# Shaping an antibody against a flavin reductase

The starting design is an antibody Fv modelled against loops and a helix of flavin reductase from Pseudoxanthomas. All structures and binding changes here are computational predictions, not observations.

Target: MSAQAAALPAPETQESPFDARRLRDAFGHFATGVAIVTARGSDDQRLGMTINSLASLSLQPALLLWSIACSSRSHDRFAGEVGHFAIHVLGEHQRALSRQFQQSAQDRFAGLAVVDNAHGVPLLSGCLVRFECATERIVPAGDHSIVIGRVQHIQEHPGEPLLFHRGRFGHFQDAS

Starting design: VH: DVQLQESGPGLVKPSQSLSLTCTVTGYIIDNDYFWNWIRQFPGNELEWMGYILGSGRTLYNPSLKSRISITRDTSKNQFFLQLNPVTTEDTATYYCARYPTLSLYFDYWGQGTLVTVSA VL: DIKMTQSPSLMSASPGEKVTMTCSASSSVVVVYWYQQKPRSSPKPWIYLTSKLLSGVPARFSGSGSGTSYSLTISSMEAEDAATYYCQQSEDYPWTFGAGTKLEIK

Modelled complex:
Amino acid sequence: MSAQAAALPAPETQESPFDARRLRDAFGHFATGVAIVTARGSDDQRLGMTINSLASLSLQPALLLWSIACSSRSHDRFAGEVGHFAIHVLGEHQRALSRQFQQSAQDRFAGLAVVDNAHGVPLLSGCLVRFECATERIVPAGDHSIVIGRVQHIQEHPGEPLLFHRGRFGHFQDAS
Amino acid sequence: DVQLQESGPGLVKPSQSLSLTCTVTGYIIDNDYFWNWIRQFPGNELEWMGYILGSGRTLYNPSLKSRISITRDTSKNQFFLQLNPVTTEDTATYYCARYPTLSLYFDYWGQGTLVTVSA
Amino acid sequence: DIKMTQSPSLMSASPGEKVTMTCSASSSVVVVYWYQQKPRSSPKPWIYLTSKLLSGVPARFSGSGSGTSYSLTISSMEAEDAATYYCQQSEDYPWTFGAGTKLEIK
Repeated sequence: MSAQAAALPAPETQESPFDARRLRDAFGHFATGVAIVTARGSDDQRLGMTINSLASLSLQPALLLWSIACSSRSHDRFAGEVGHFAIHVLGEHQRALSRQFQQSAQDRFAGLAVVDNAHGVPLLSGCLVRFECATERIVPAGDHSIVIGRVQHIQEHPGEPLLFHRGRFGHFQDAS
Repeated sequence: DVQLQESGPGLVKPSQSLSLTCTVTGYIIDNDYFWNWIRQFPGNELEWMGYILGSGRTLYNPSLKSRISITRDTSKNQFFLQLNPVTTEDTATYYCARYPTLSLYFDYWGQGTLVTVSA
Repeated sequence: DIKMTQSPSLMSASPGEKVTMTCSASSSVVVVYWYQQKPRSSPKPWIYLTSKLLSGVPARFSGSGSGTSYSLTISSMEAEDAATYYCQQSEDYPWTFGAGTKLEIK
């Protein structure tokens, strides 16, 4: 089997290769929770963004991961600058909070009850579960970076998760 | 204008069931607010009893756990309290109240309805 | 359960006096909320997020505190300020109220 010395193919198009919208829509079939990641920047600015990429990683040591697009204005903050962050897994009542951390407003924390932890990380109230983390490792991967966090503290509240599926919010219903 | 209004019997016998209705006007019951029952005892102490979300999810004060049920009827924009069985210690003014999920305080209260539990 | 303890349970003030009442939580909370209740009326939200005044609340009111210790202050008492004031926490459920401070005008 011989390879021809040919010009590199044109950028990926509709069928072969995948276009970005098609691939994103295909990924959207995997239902996720919704979370907010917060941190304190070196300029003392409060940082926060909505994510749906949280996954568990390890029990010993206690690790989780999430990913952030390299094109995000917050990328270099979360994937390089900060050494600590908090992950807030949202309850089904927190759709409005999710949208507040997606907007482009200058103060995403406006009107919220916030306390800082010992590392200056802003902590939000009322979420289903909150993980306070130290940044363990950053792994560049294509157009995203994986942020691996070591879990240092957990706080839980009763409730059911806010879900995200195919670009829509939903809520959990027990199969029984 | 958001308004909440309690209705139901003002007198209930011990060991029977207390049933109240909260009628909401000016806002459609949804998941952006907790929809609560709160009672105020004769000594003026306030007790949060529980909430329901627009989806039907509930959370109850553990002190009332097996006695309380909160339900809703989205077609009538109403939610309901049932407390069963009652004793004379359940005599109180009962309020329904709305609690925004973002700002976390009771922003609208009904007028309250006194329920007396006596033989 | 987080217990909210208000002090004093009853106080009086003359017009123009500064009034301060306290609310303490049995464990740390992030913020507290204050309600004003007059006789035969339901409670009204008054101060939220510890220190922010609801619309229509006179500027003579203020709130402060952190952790387990919070206060409500009236810089200059007016007759219309006579009421019972309740603090409330929503950090942990069950959500709980203090027993109230009844403020009377002399």

H: and L: mark the antibody's heavy and light chains, each numbered sequentially; target residues carry no prefix. The heavy chain surrounds Glu92 and His93 and reaches the helix at Ala96 and Leu97. The light chain covers Gly111 through Val115, and both chains meet Pro158. Each variant is built on the best design so far, called the working design.

## 1. H:L53S and L:L49I

H:Leu53 rests against Glu92 and His93, while L:Leu49 covers Gly111, Leu112 and Ala113. Predicted binding with these mutations worsens, so the starting design stays. The variant cannot be placed reliably, but serine probably gives up useful surface, and isoleucine's branch near the backbone may fit the loop poorly.

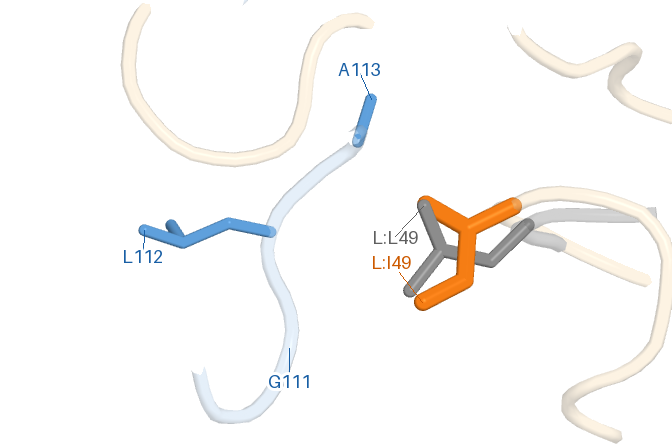
L:L49I beside Gly111, Leu112 and Ala113, with the old side chain gray, the new one orange and target residues blue. These views use one predicted model apiece and draw its polar contacts as dashes; the text goes by what most predictions agree on, which may be fewer bonds.

## 2. H:N31R, H:L102I and L:Y93F

H:Asn31 grazes Glu92 and His93, H:Leu102 lies on Ala96 and Leu97, and L:Tyr93 meets Pro158. The variant loses much of its predicted affinity and is dropped. Its contacts are uncertain: the bulky arginine, the altered branching against the helix or the missing hydroxyl could each contribute.

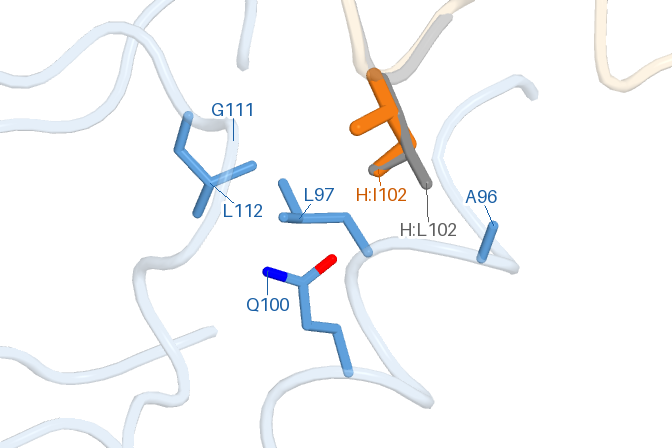
H:L102I near Ala96, Leu97 and Leu112.

## 3. H:R57Y, H:L59F and L:V31L

H:Arg57 forms a salt bridge with Glu92, touches Glu160 and hydrogen-bonds to the Phe172 backbone. H:Leu59 contacts Pro158, and L:Val31 contacts Ala113. These mutations are predicted to weaken binding greatly and are discarded. No dependable structure emerges, though two new aromatic rings might crowd this part of the interface.

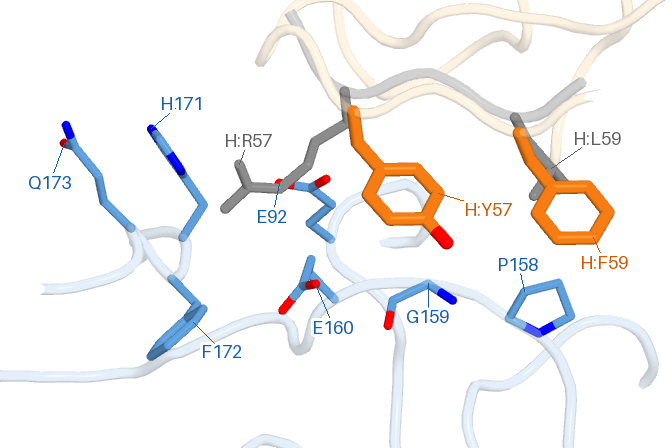
H:R57Y and H:L59F near Glu92, Pro158, Glu160 and Phe172.

## 4. H:R57S and H:L59I

Again the mutations replace the arginine paired with Glu92 and the leucine on Pro158. Their computed effect on binding, judged against the working design, is an improvement, and both carry forward.

H:Ser57 hydrogen-bonds to Glu92, H:Ile59 keeps the Pro158 contact, and H:Asn31 gains its own hydrogen bond to Glu92. A short polar side chain may let the loops settle around the glutamate, offsetting the lost salt bridge, although neither mutation is tested alone.

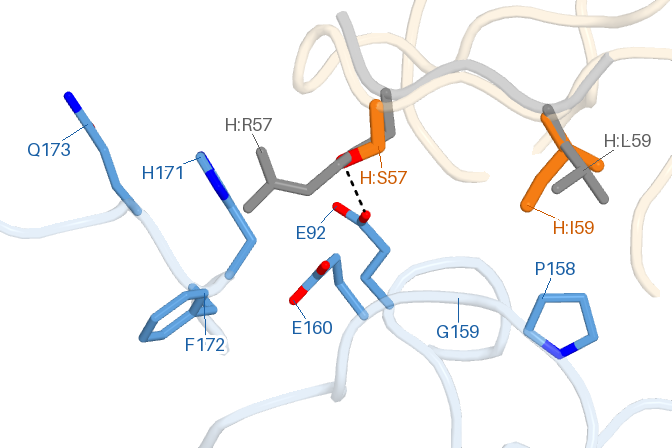
H:R57S and H:L59I near Glu92, Pro158, Glu160 and Phe172.

## 5. H:F34V and H:L53N

H:Phe34 and H:Leu53 both press against His93, and the leucine also meets Glu92. Modelled binding with this pair worsens sharply, so neither is kept. The new contacts are unknown, but shrinking one side chain and making the other polar plausibly strips away the histidine's nonpolar cover.

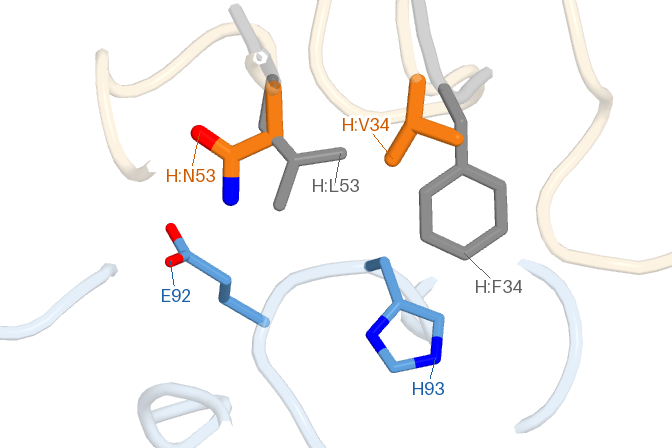
H:F34V and H:L53N beside Glu92 and His93, superimposed on the working design's pose.

## 6. H:F34Y, L:D92P and L:Y93I

H:Phe34 contacts His93, L:Asp92 brushes His157, and L:Tyr93 leans on Pro158. The variant is expected to lose affinity heavily and is set aside. With no trustworthy placement, several causes remain possible: an awkward hydroxyl near His93, a loop constrained by proline, or the loss of a ring against Pro158.

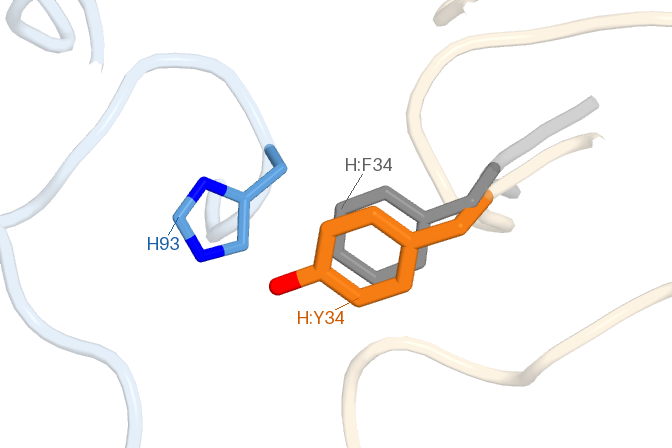
H:F34Y beside His93.

## 7. H:S57I, H:L102V and L:V31Y

H:Ser57 hydrogen-bonds to Glu92, H:Leu102 meets Ala96 and Leu97, and L:Val31 touches Ala113. The calculation predicts far weaker binding, and the working design stands. The geometry is unresolved, but isoleucine's side chain cannot supply serine's hydrogen bond, valine may fall short of the helix, and tyrosine may be too large.

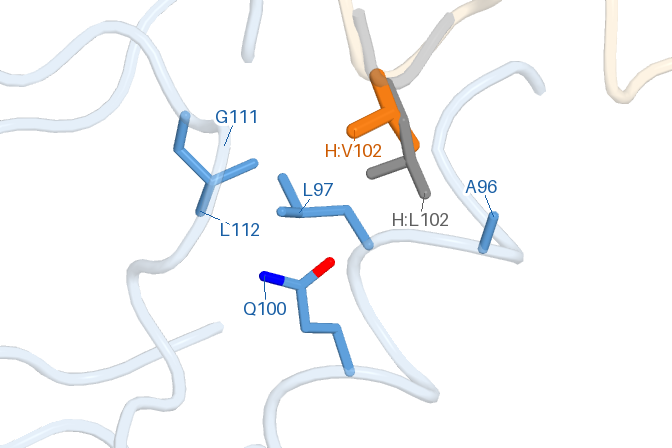
H:L102V near Ala96, Leu97 and Leu112, superimposed on the working design's pose.

## 8. H:F34L, H:Y99L and L:E91I

H:Phe34 sits against His93, H:Tyr99 has no lasting target contact, and L:Glu91 only skims Ser125 and His157. The predicted effect is an improvement, and all three mutations join the working design.

H:Leu34 still contacts His93, H:Leu99 stays off the target, and L:Ile91 makes a backbone hydrogen bond to His157. Elsewhere, H:Asp32 gains a salt bridge with Arg99, while H:Asn31 loses its bond to Glu92. Neither new bond uses a mutated side chain, which suggests that the loops have shifted. The credit belongs to the group.

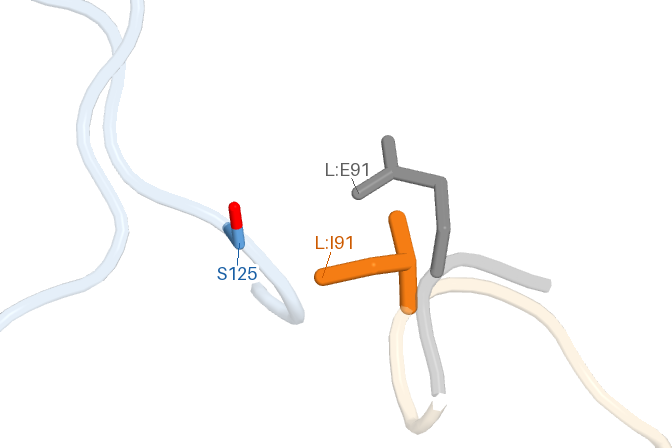
L:E91I near Ser125.

## 9. H:L102T, H:S103R and L:V30E

H:Leu102 now reaches Leu112 as well as Ala96 and Leu97. H:Ser103 grazes Gly111, and L:Val30 lies along Ala113, Val114 and Val115. Computed binding with these mutations worsens greatly, and they are dropped. No clear arrangement results; polar and charged groups probably pay to shed water against these nonpolar surfaces and get little back.

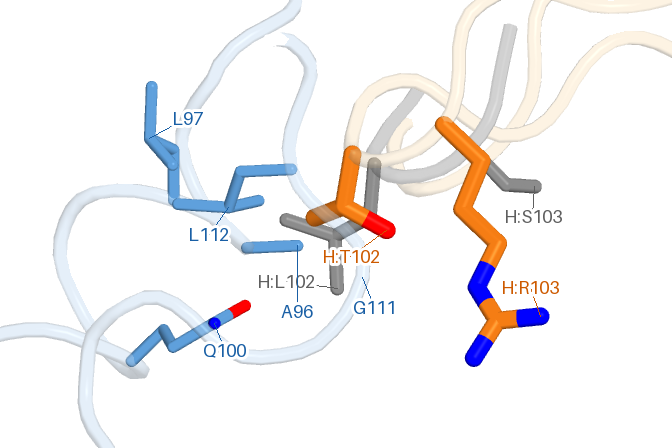
H:L102T and H:S103R near Ala96, Leu97, Gly111 and Leu112.

## 10. H:D32W and L:D92S

H:Asp32 forms salt bridges with Arg95 and Arg99, whereas L:Asp92 scarcely reaches His157. The variant suffers a large loss of predicted affinity and is not retained. Its placement is uncertain. Removing the charge that pairs with the arginines is the likelier cause, though the light-chain mutation may contribute.

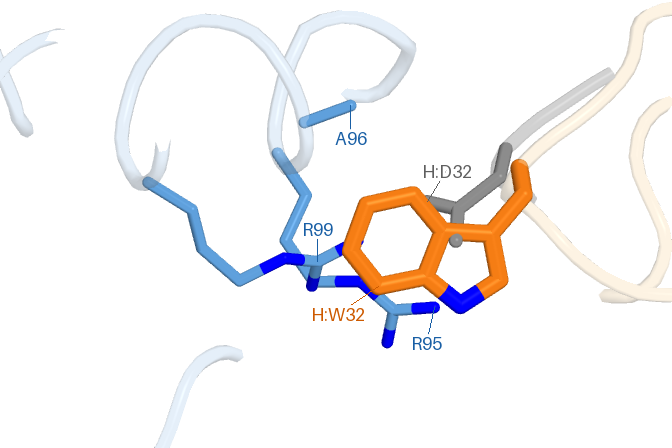
H:D32W near Arg95, Ala96 and Arg99, superimposed on the working design's pose.

## 11. L:V30T, L:K52N and L:L54E

L:Val30 contacts Ala113 through Val115, while L:Lys52 and L:Leu54 make no persistent target contact. The mutations are predicted to leave binding about the same, so the working design is unchanged. L:Thr30 keeps valine's contacts, probably because the two have similar shapes, and the other positions remain off the interface.

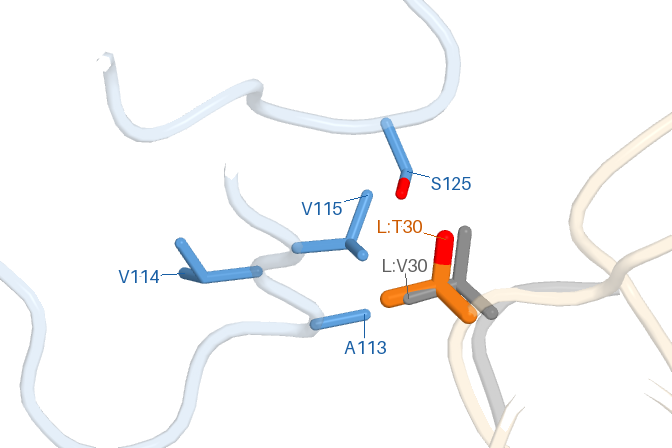
L:V30T beside Ala113, Val114 and Val115.

## 12. H:D32Q, H:L34Y and H:I59V

H:Asp32 pairs with Arg95 and Arg99, H:Leu34 meets His93, and H:Ile59 now only brushes Pro158 and Gly159. The modelled effect on binding is a large reduction, and the variant is discarded. Its contacts cannot be assigned, but it repeats two features of earlier losses, an uncharged residue replacing H:Asp32 and a tyrosine beside His93. Either could be responsible.

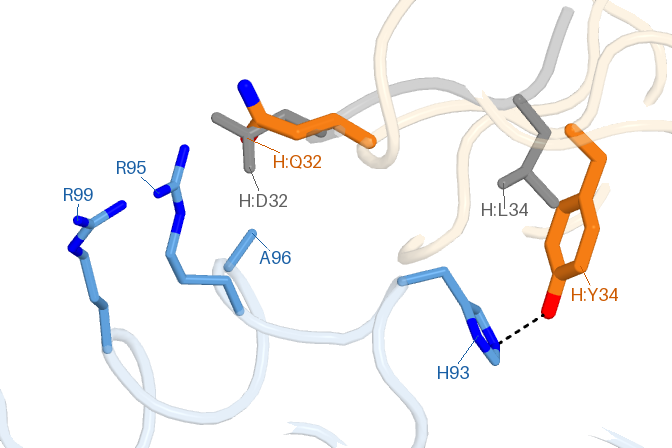
H:D32Q and H:L34Y near His93, Arg95 and Arg99.

## 13. H:P100N, L:V30T and L:L54E

H:Pro100 and L:Leu54 have no consistent target contact, and L:Val30 lies along Ala113 through Val115. Predicted binding with these mutations improves, and all three are kept.

L:Thr30 preserves those contacts, H:Asn100 and L:Glu54 add none, and H:Thr101 loses its hydrogen bond to the His93 backbone, so the contacts do not explain the gain. Both light-chain mutations appear in the neutral variant 11, hinting that removing proline relaxes the heavy-chain loop. However, that variant also carries L:K52N, so the comparison does not isolate H:P100N.

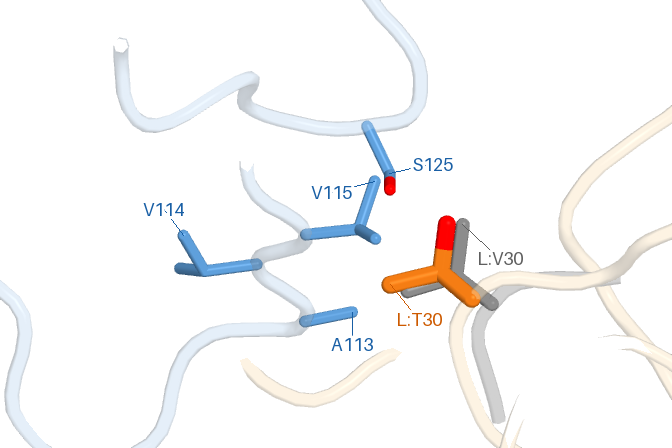
L:V30T with Ala113, Val114, Val115 and Ser125.

## 14. H:L34D, H:T101Q and L:L49K

H:Leu34 and H:Thr101 both touch His93, and L:Leu49 covers Gly111 through Ala113. The variant loses much of its computed affinity, and the working design stays. No reliable complex emerges, but replacing two contacting leucines with charged residues probably disrupts their packing, and glutamine may crowd His93.

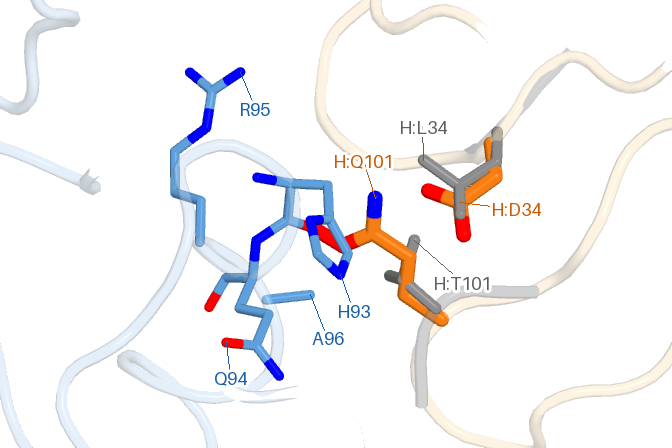
H:L34D and H:T101Q near His93, Gln94, Arg95 and Ala96.

## The final design and what the target wants

The best design is variant 13, predicted to bind far better than the start. It carries H:F34L, H:R57S, H:L59I, H:Y99L, H:P100N, L:V30T, L:L54E and L:E91I, and its interface is modelled with confidence.

Final design: VH: DVQLQESGPGLVKPSQSLSLTCTVTGYIIDNDYLWNWIRQFPGNELEWMGYILGSGSTIYNPSLKSRISITRDTSKNQFFLQLNPVTTEDTATYYCARLNTLSLYFDYWGQGTLVTVSA VL: DIKMTQSPSLMSASPGEKVTMTCSASSSVTVVYWYQQKPRSSPKPWIYLTSKLESGVPARFSGSGSGTSYSLTISSMEAEDAATYYCQQSIDYPWTFGAGTKLEIK

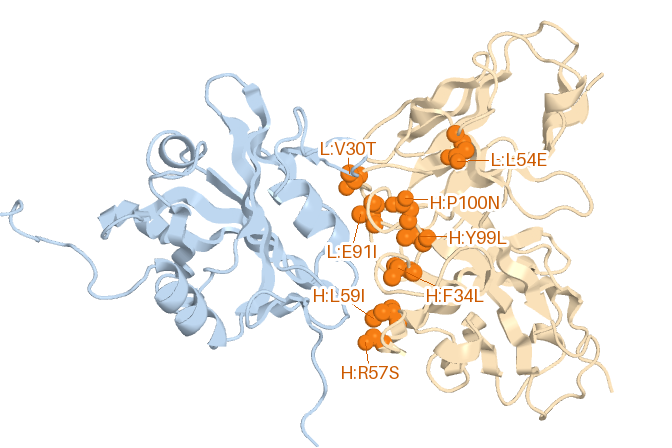
The final complex, with the target pale blue, the antibody pale orange and side chains that differ from the start as orange spheres.

Because every variant combines mutations, preferences at single positions are inferences. At the target's charged residues, the predictions favor short polar partners: acidic H:Asp32 for Arg95 and Arg99, and H:Ser55 and H:Ser57 for hydrogen bonds to Glu92.

Elsewhere they favor mostly nonpolar side chains of matching shape. H:Leu34, H:Leu53 and H:Thr101 surround His93, H:Leu102 spans Ala96, Leu97 and Leu112, and L:Leu49 covers Gly111 through Ala113. Compact L:Thr30, or valine, suits Ala113 through Val115. H:Ile59 and aromatic L:Tyr93 hold Pro158, beside the backbone bond from L:Ile91 to His157.

The predictions argue against removing the charge of H:Asp32, putting bulky hydrophobic residues in place of H:Ser57, or making the contacting leucines polar or charged. Even conservative swaps deserve caution: every variant that replaces H:Leu102 or L:Leu49 with a side chain branched next to the backbone is predicted to bind more weakly.